# An antibody Fv against a LysR domain-containing regulator

The binder covered a largely helical surface of a LysR domain-containing putative transcriptional regulator from Enterobacteriaceae. Its heavy chain (HC) lay over charged and nonpolar side chains, with the light chain (LC) alongside. All structures and effects on binding were a prediction model's estimates, not measurements.

Target sequence: MINSNRPIINLDLELLRTFVAVADRKTFSAAAETICRTQSAVSQQMQRLEQLVGKELFIRHGCNKLLTEYGFQLLRYARKILDFNDEACQTLIFNHCTSLGIAQKIVSCKSTKLSPW

Starting design: VH: EVKLQQSGAELVKPGASVKLSCTASGFDLYYNVVHWVKQRPGQGLEWIGRIRTYTRSTKYDPKFQGKATITVDMYSNIAYLRLTSLTSEDTAVYYCGRNELGGEGFLWGAGTTVTVSS VL: DIELTQSPSSVPVTLGESVSISCRSSTSLLLLSGLSFLYWFLQRPGQSPQLLIYYVSNRYSGVSDRFSGSGSGTDFTLRISRVEAGDFGVYYCLQLSYPPSTFGSGTKLEIK

Backbone model:
């Protein structure tokens, strides 16, 4: 008899953004350019995400990172989660807050010294 | 130079399908919203739909539901518009346009003329 | 669907005059963020549209300060001062606040 008393798992949106970028760009270095991160940071985030979900999300195929079956399933959910988050932020964030615009500036490889707000 | 390069003119027969392309040059389509817009000869602009490139989320004007399909290829940095079951009412110039997710700016392509003739 | 009603449908203008173009929305475009996703474009004959104004009143980079946008909620105005030859064409408003996004019917700015 299996007991389902597992702790609640919260997926970090930043990990999901990195994951989607890797899935779309097929290498950690190309994803890093897309999201204004170092390749080392991308690799660490993907290790953290795999640890969190308890499954391998990528397999190596030459220089490329291909998704596992679990990776493809997570990708579908990750896209929906990001879409809802970004729609909510676009609709509800007050004042000069363009959280999508701030995220866009980070993704466009602006200096990491910039405040989120 | 930042621009959207659209594919060349299309002459097609009624009932056929066509796939139009919109290639981003000088910037990455990632974290953008790409729109498609129709303009029949001598008429105004009609919004067809849009895609959030990184989530693949689409929205369409109900008039184009089932007529138009918007997709992206993020490896090639291209957005596509597929039109099916073409009729003479589909003869128009089709524009792609993009804005950043925050809604700043709006960049237009030069348009692709589609002519449907028997 | 949100309707955008532009007026006038056409307006003859002499070079050097000022003109205002109206765009009225059937529903408020103001989001709780404080933004309204209202855009103004100019389409010159035989050309693709070009952006003039976004967020109701923000002039796009490279656009002459002779163009200004104003308004809120449901009523929006594009003002063009000291009209030049390059200003003739059709002006469109667009809302992106609520899908399906919609264009206004257009206002043609013409000589005389």
């Amino acid at each position: 008899m299996i007991n389902s008393n597992r702790p609640i798992i919260n997926l970090d949106l930043e990990l999901l953004r990195t994951f989607v970028a890797v899935a779309d760009r097929k290498t950690f270095s190309a994803a890093a350019e897309t999201i204004c991160r170092t390749q080392s940071a991308v690799s660490q985030q993907m290790q953290r995400l795999e640890q969190l979900v308890g499954k391998e999300l990528f397999i190596r195929h030459g220089c490329n990172k291909l998704l596992t079956e679990y990776g493809f399933q997570l990708l579908r959910y990750a896209r929906k989660i990001l879409d809802f988050n970004d729609e909510a932020c676009q609709t509800l964030i007050f004042n000069h807050c363009t959280s999508l615009g701030i995220a866009q500036k980070i993704v466009s490889c602006k200096s990491t010294k910039l405040s989120p707000w | 130079e930042v621009k959207l390069q659209q594919s060349g003119a299309e002459l097609v027969k009624p009932g056929a399908s066509v796939k139009l392309s919109c290639t981003a040059s000088g910037f990455d389509l990632y974290y953008n919203v790409v729109h498609w817009v129709k303009q029949r000869p001598g008429q105004g602009l009609e919004w067809i739909g849009r895609i959030r490139t990184y989530t693949r989320s689409t929205k369409y004007d109900p008039k184009f539901q089932g007529k138009a399909t918007i997709t992206v290829d993020m490896y090639s940095n291209i957005a596509y518009l597929r039109l099916t079951s073409l009729t003479s009412e589909d003869t128009a110039v089709y524009y792609c346009g993009r804005n950043e997710l925050g809604g700043e700016g709006f960049l237009w392509g030069a348009g692709t003329t589609v002519t449907v003739s028997s | 669907d949100i309707e955008l009603t532009q007026s006038p449908s056409s307006v003859p203008v002499t070079l050097g005059e000022s003109v205002s173009i109206s765009c009225r929305s059937s529903t408020s475009l103001l989001l709780l963020s404080g933004l309204s996703f209202l855009y103004w474009f100019l389409q010159r004959p035989g050309q693709s549209p070009q952006l003039l104004i976004y967020y109701v009143s923000n002039r796009y980079s490279g656009v002459s300060d002779r163009f200004s946008g104003s308004g809120s909620g449901t009523d929006f105005t594009l003002r063009i001062s000291r009209v030049e030859a390059g200003d003739f064409g059709v002006y469109y408003c667009l809302q992106l606040s609520y899908p399906p996004s919609t264009f206004g019917s257009g206002t043609k700015l013409e000589i005389k």

Numbering is sequential along each chain. Binder residues are marked HC or LC, and unmarked residues are the target's. Each round edited the best design so far, termed the parent.

## CDR-H2 and the neighbouring loops

Round 1 made HC Tyr54→Phe in CDR-H2, where the tyrosine hydrogen-bonded to Asp86 and, through its backbone, to Arg79. The model indicated that, should this edit be adopted, the target would be held far more weakly. No reliable pose emerged. Since only the hydroxyl was removed, its bond to Asp86 was probably an anchor.

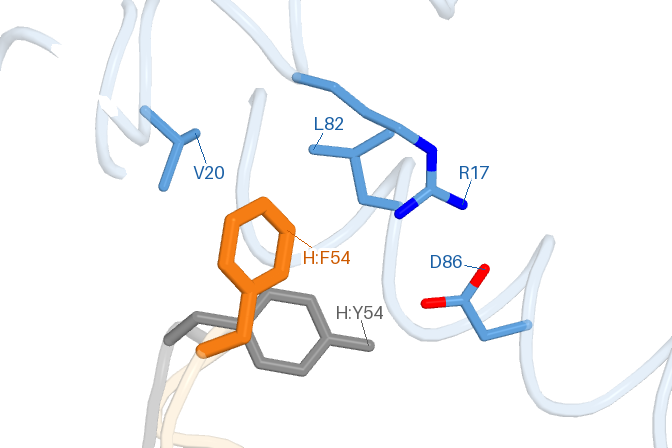
HC Tyr54→Phe near Arg17, Val20, Leu82 and Asp86, with the old side chain gray, the new one orange and target residues blue. Dashes in these pictures mark polar contacts in a single prediction; the text follows the consensus of the predictions, so the two can differ.

Round 2 combined HC Glu104→Tyr + LC Leu35→Ile, in CDR-H3 and CDR-L1, where neither residue had a steady contact. With these edits, binding was predicted to be better, and both were carried forward. HC Tyr104 packed against Leu100 and LC Ile35 against Phe94. Either nonpolar contact could have supplied the gain.

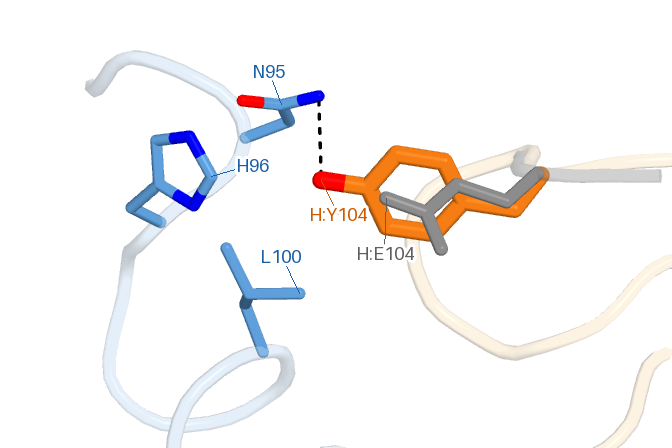
HC Glu104→Tyr near Asn95, His96 and Leu100.

Round 3 introduced HC Thr55→Gln + LC Ser33→Leu. The threonine touched Leu82 and hydrogen-bonded to Asp83, while the serine bonded to the backbones of Gln90 and Thr91 and lay against Leu92 and Ile93. The computed outcome, relative to the parent, was a large loss. The complex could not be placed with confidence, perhaps because larger side chains crowded sites suited to small hydroxyl-bearing residues.

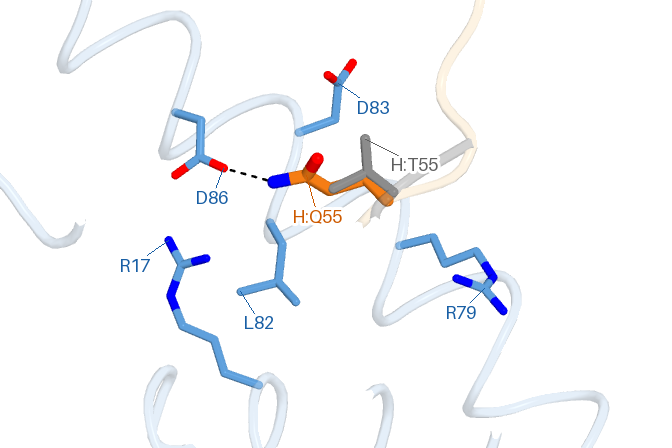
HC Thr55→Gln near Arg79, Leu82, Asp83 and Asp86.

Round 4 made HC Tyr54→Phe + HC Tyr104→Thr + LC Leu32→Arg. The tyrosines contacted Arg79 and Asp86, and Leu100, respectively; the leucine touched Leu92 and shared a backbone bond with Thr91. Predicted affinity declined steeply, and the pose was uncertain. Round 1 suggested that the HC position 54 edit alone could account for this.

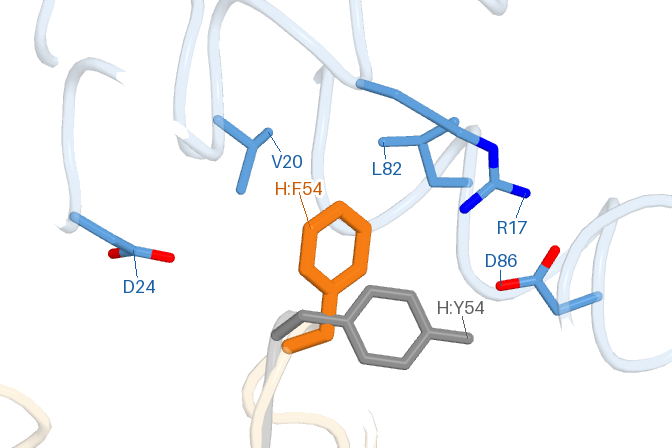
HC Tyr54→Phe near Val20, Asp24, Leu82 and Asp86.

Round 5 tested HC Tyr54→Phe + HC Thr55→Leu + HC Tyr104→Ser, removing the hydroxyls that faced Asp86 and Asp83 and the ring against Leu100. Modelled binding was much lower. HC Phe54 only grazed the target, HC Leu55 packed on Leu82 and Asp83 without a hydrogen bond, and HC Ser104 made no lasting contact. Nonpolar packing apparently could not replace bonds to the aspartates.

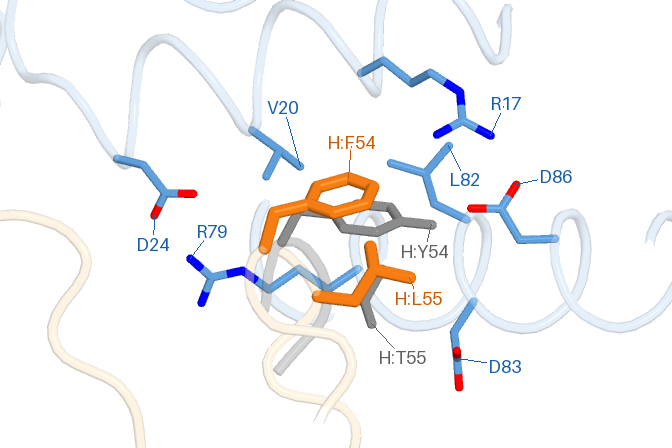
HC Tyr54→Phe + HC Thr55→Leu near Arg79, Leu82, Asp83 and Asp86.

## The surface around Asp24 and Arg25

Round 6 made HC Asp28→Glu + HC Arg56→Thr + HC Tyr104→Phe. The aspartate, in CDR-H1, formed salt bridges with Arg25 and Lys110; the arginine paired with Asp24 and lay against the like-charged Arg79; the tyrosine touched Leu100. According to the prediction, this variant bound worse than the parent. HC Glu28 kept only Arg25, HC Thr56 only Arg79, and HC Phe104 merely brushed Gln104. Lost charge pairs were a plausible cause.

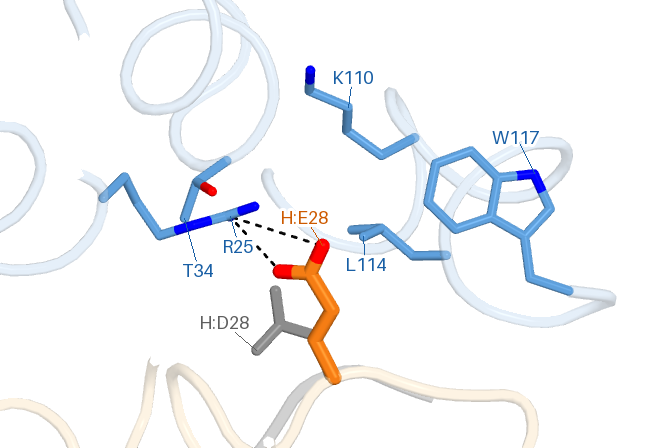
HC Asp28→Glu near Arg25, Thr34 and Lys110.

Round 7 combined HC Asp28→Ser + HC Tyr54→Asp + HC Arg56→Glu, replacing partners of Arg25, Asp86 and Asp24, respectively. Should these edits be adopted, the expected hold on the target would be far weaker. No dependable pose was found, possibly because the new carboxylates were repelled by Asp86 and Asp24.

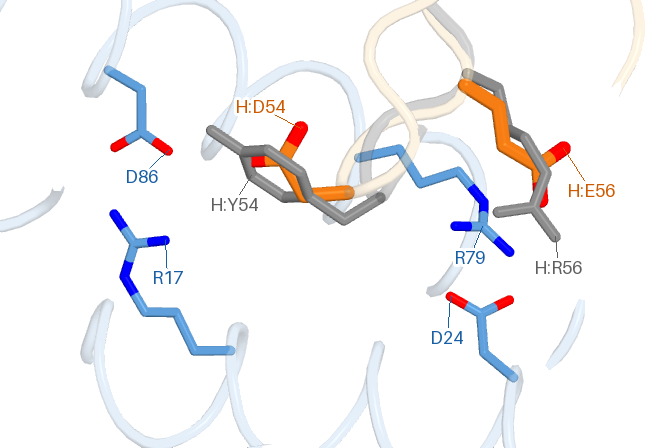
HC Tyr54→Asp + HC Arg56→Glu, laid onto the parent's pose, near Arg17, Asp24, Arg79 and Asp86.

Round 8 made HC Tyr30→Phe in CDR-H1. The tyrosine hydrogen-bonded to the Ala21 backbone and packed against Ala21, Asp24 and Thr34. Binding was predicted to be better, and the edit was kept. HC Phe30 settled against Val20, Ala21, Thr34 and Ile35, suggesting that this mostly nonpolar patch rewarded packing more than a hydroxyl bond.

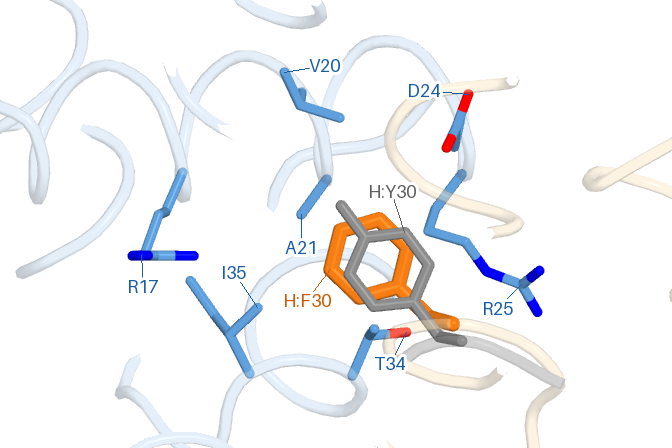
HC Tyr30→Phe near Val20, Ala21, Thr34 and Ile35.

## CDR-H3, the light chain and the adjoining heavy-chain loops

Round 9 introduced HC Tyr104→Asp + LC Ser33→Pro + LC Tyr55→Arg. The HC tyrosine now only skimmed Leu100, the serine held the stretch from Gln90 to Ile93, and the LC tyrosine, in CDR-L2, had no steady partner. The computed outcome was a large loss. The pose shifted, no new residue engaged, and LC Leu32 lost its backbone bond to Thr91. Proline, which lacks an amide hydrogen, may have disrupted the backbone pairing.

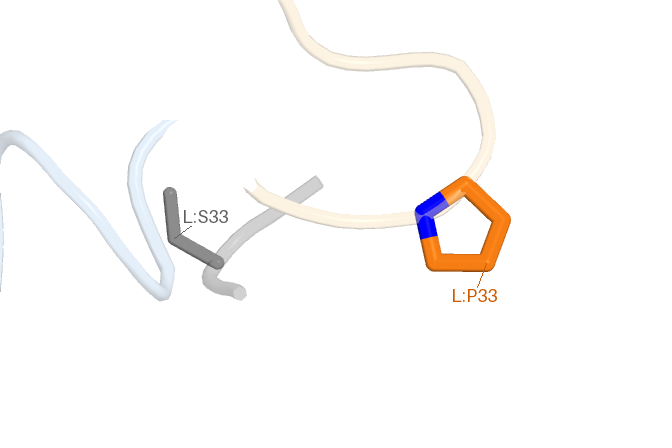
LC Ser33→Pro, with the old binder laid onto the new pose and no target residue close enough to draw.

Round 10 made HC Glu100→Asn at a CDR-H3 position without stable contacts. Predicted affinity held about steady, and the parent was retained. The asparagine likewise found no partner, although HC Leu101 gained contact with Ala103. Charge here seemed to matter little.

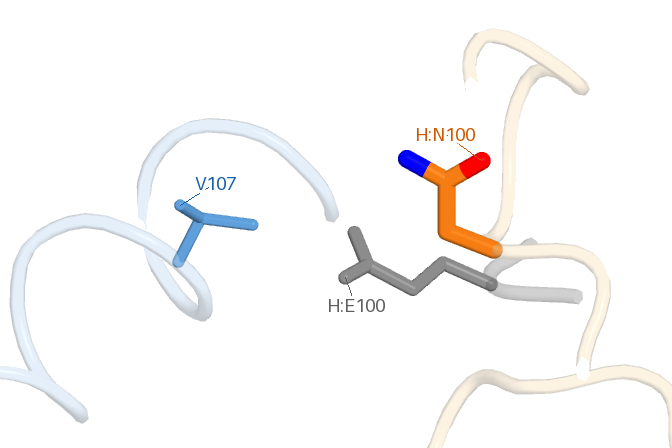
HC Glu100→Asn near Val107.

Round 11 paired HC Arg56→Tyr + LC Tyr60→Val. The arginine bridged to Asp24 and touched Arg79; the CDR-L2 tyrosine had no consistent contact. Modelled binding was lower. HC Tyr56 still touched Arg79 and hydrogen-bonded to Asp24, while LC Val60 remained unengaged. A neutral bond was probably a poor substitute for the salt bridge.

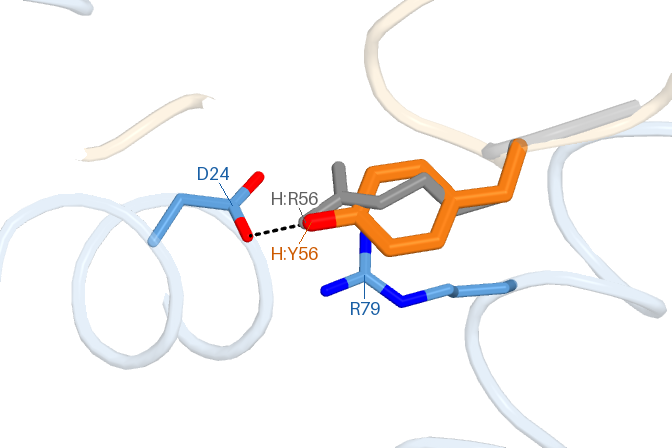
HC Arg56→Tyr near Asp24 and Arg79.

Round 12 made LC Leu32→Thr + LC Ser33→Ile + LC Tyr55→Asn. The leucine and serine bonded to the Thr91 backbone and touched Leu92, the serine also bonding to Gln90; the tyrosine was unengaged. According to the prediction, the variant bound worse than the parent. LC Thr32 kept Leu92, LC Ile33 packed from Thr91 to Phe94, and LC Asn55 stayed free. The backbone hydrogen bonds disappeared, and packing apparently did not compensate.

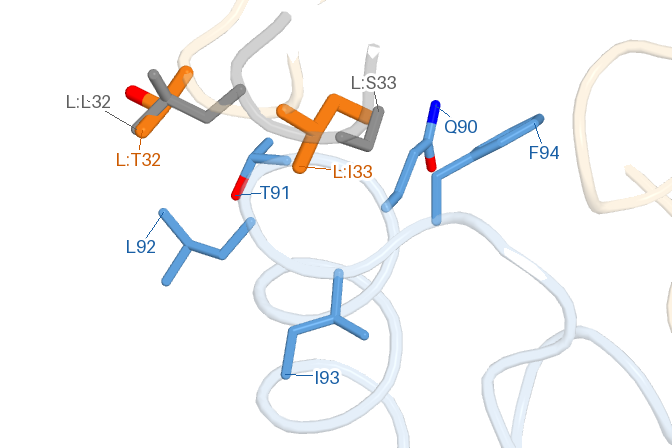
LC Ser33→Ile + LC Leu32→Thr along the stretch from Gln90 to Phe94.

Round 13 tested HC Phe30→Leu + HC Thr55→Arg + HC Ser57→Ala. The ring occupied the patch around Val20 and Ile35, and both hydroxyl-bearing residues bonded to Asp83. Should these edits be adopted, the target was expected to be held far less tightly. The model settled on no clear pose, plausibly because Asp83 lost these partners as the patch lost its ring.

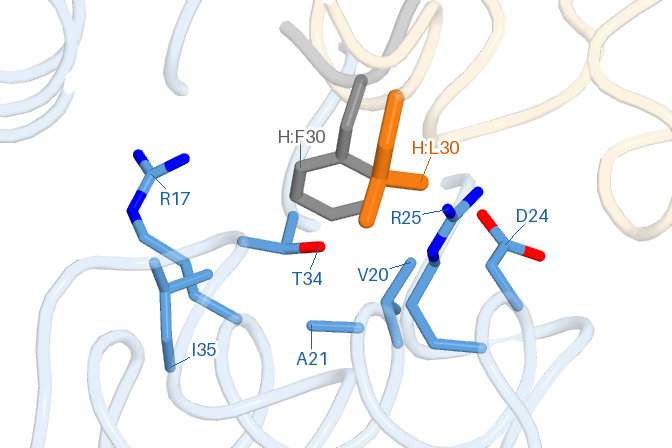
HC Phe30→Leu, laid onto the parent's pose, near Val20, Ala21, Thr34 and Ile35.

Round 14 combined HC Asp28→Asn + HC Gly102→Phe + LC Asn58→Tyr. The aspartate bridged to Arg25 and bonded to Thr34, the CDR-H3 glycine scarcely reached Gln90, and the CDR-L2 asparagine had no steady contact. Binding was predicted to be better, and all three edits were carried forward. In a shifted pose, HC Phe102 packed against Cys89, Gln90 and Phe94, while LC Ser33 gained bonds to Phe94 and Asn95. HC Asn28 simply rested on Arg25, and LC Tyr58 grazed Cys97. The added packing may have outweighed the lost salt bridge, although no edit was isolated.

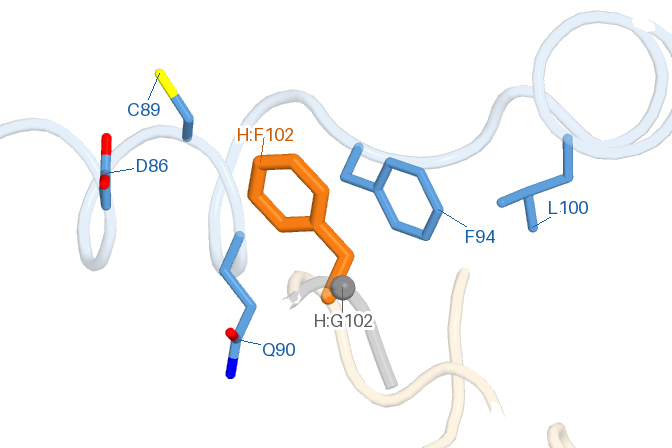
HC Gly102→Phe near Cys89, Gln90 and Phe94.

## CDR-H1 and CDR-H2

Round 15 made HC Phe30→Ile + HC Arg56→Tyr, replacing the ring on the Val20 patch and the salt-bridge partner of Asp24. The computed outcome was a large loss. HC Ile30 kept Ala21, Thr34 and Ile35 but missed Val20 and Asp24, and HC Tyr56 again offered Asp24 a neutral bond. Poorer filling of the patch probably compounded the missing charge.

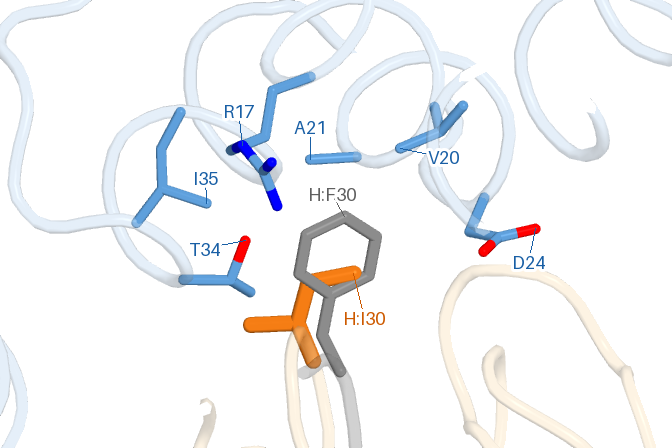
HC Phe30→Ile near Val20, Ala21, Asp24, Thr34 and Ile35.

Round 16 introduced HC Asn28→Ser + HC Arg52→Tyr. The asparagine touched Arg25, and the CDR-H2 arginine bridged to Asp83 and Glu87. Predicted affinity declined sharply. Both replacements made only glancing contact, and HC Thr55 lost its bond to Asp83. The acidic pair likely needed a positive partner.

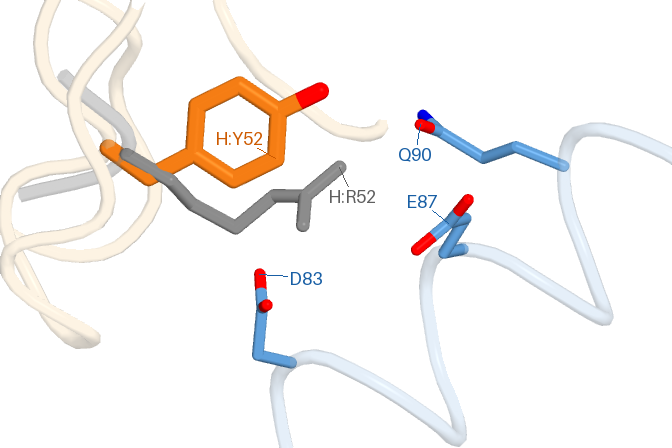
HC Arg52→Tyr near Asp83, Glu87 and Gln90.

Round 17 made HC Tyr31→Phe + HC Arg52→Lys + LC Leu32→Asp. The CDR-H1 tyrosine brushed Arg17 and Ile35, the arginine spanned Asp83 and Glu87, and the leucine touched Leu92. Modelled binding was much lower. HC Phe31 packed on Arg17, HC Lys52 reached Asp83 alone, and LC Asp32 exchanged Leu92 packing for a backbone bond with Thr91. Arginine's broader guanidinium may have been needed to span both acids, though the other edits could have contributed.

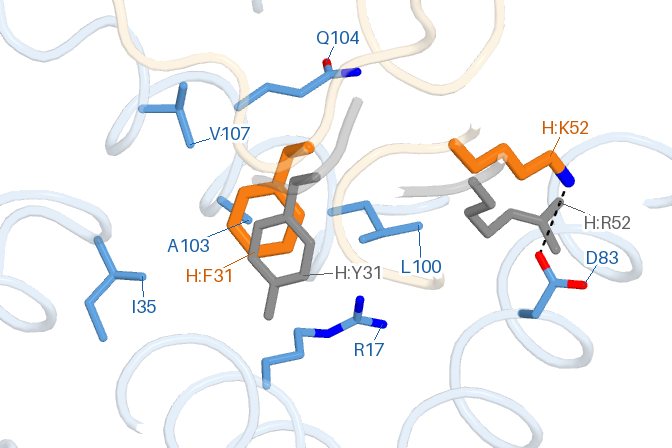
HC Tyr31→Phe + HC Arg52→Lys near Arg17, Ile35 and Asp83.

## The interface as a whole

The best design came from round 14 and was predicted to bind far better than the starting Fv, with a confidently modelled interface. It carried HC Asp28→Asn + HC Tyr30→Phe + HC Gly102→Phe + HC Glu104→Tyr + LC Leu35→Ile + LC Asn58→Tyr.

Final design: VH: EVKLQQSGAELVKPGASVKLSCTASGFNLFYNVVHWVKQRPGQGLEWIGRIRTYTRSTKYDPKFQGKATITVDMYSNIAYLRLTSLTSEDTAVYYCGRNELFGYGFLWGAGTTVTVSS VL: DIELTQSPSSVPVTLGESVSISCRSSTSLLLLSGISFLYWFLQRPGQSPQLLIYYVSYRYSGVSDRFSGSGSGTDFTLRISRVEAGDFGVYYCLQLSYPPSTFGSGTKLEIK

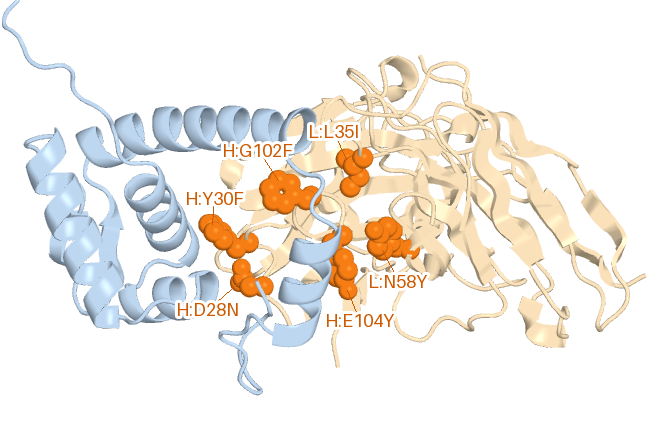
The final complex, with the target pale blue, the binder pale orange and side chains that differ from the start as orange spheres.

The predictions favored a polar CDR-H2 against the target's acids: HC Arg52 for Asp83 and Glu87, HC Tyr54 for Asp86, HC Thr55 and HC Ser57 for Asp83, and HC Arg56 for Asp24. On either side they favored nonpolar packing, with HC Phe30 on the Val20 patch and HC Phe102 and LC Ile35 around Phe94. HC Tyr104, finally bonded to Gln104, and the small, backbone-bonding LC Ser33 completed the arrangement. Single edits supported only HC Tyr54 and HC Phe30, so the other preferences were inferred from combinations.

The predictions argued against removing CDR-H2's hydroxyls or arginines, placing acids opposite the target's aspartates, using smaller aliphatic residues at HC position 30, and putting proline or bulky side chains at LC position 33.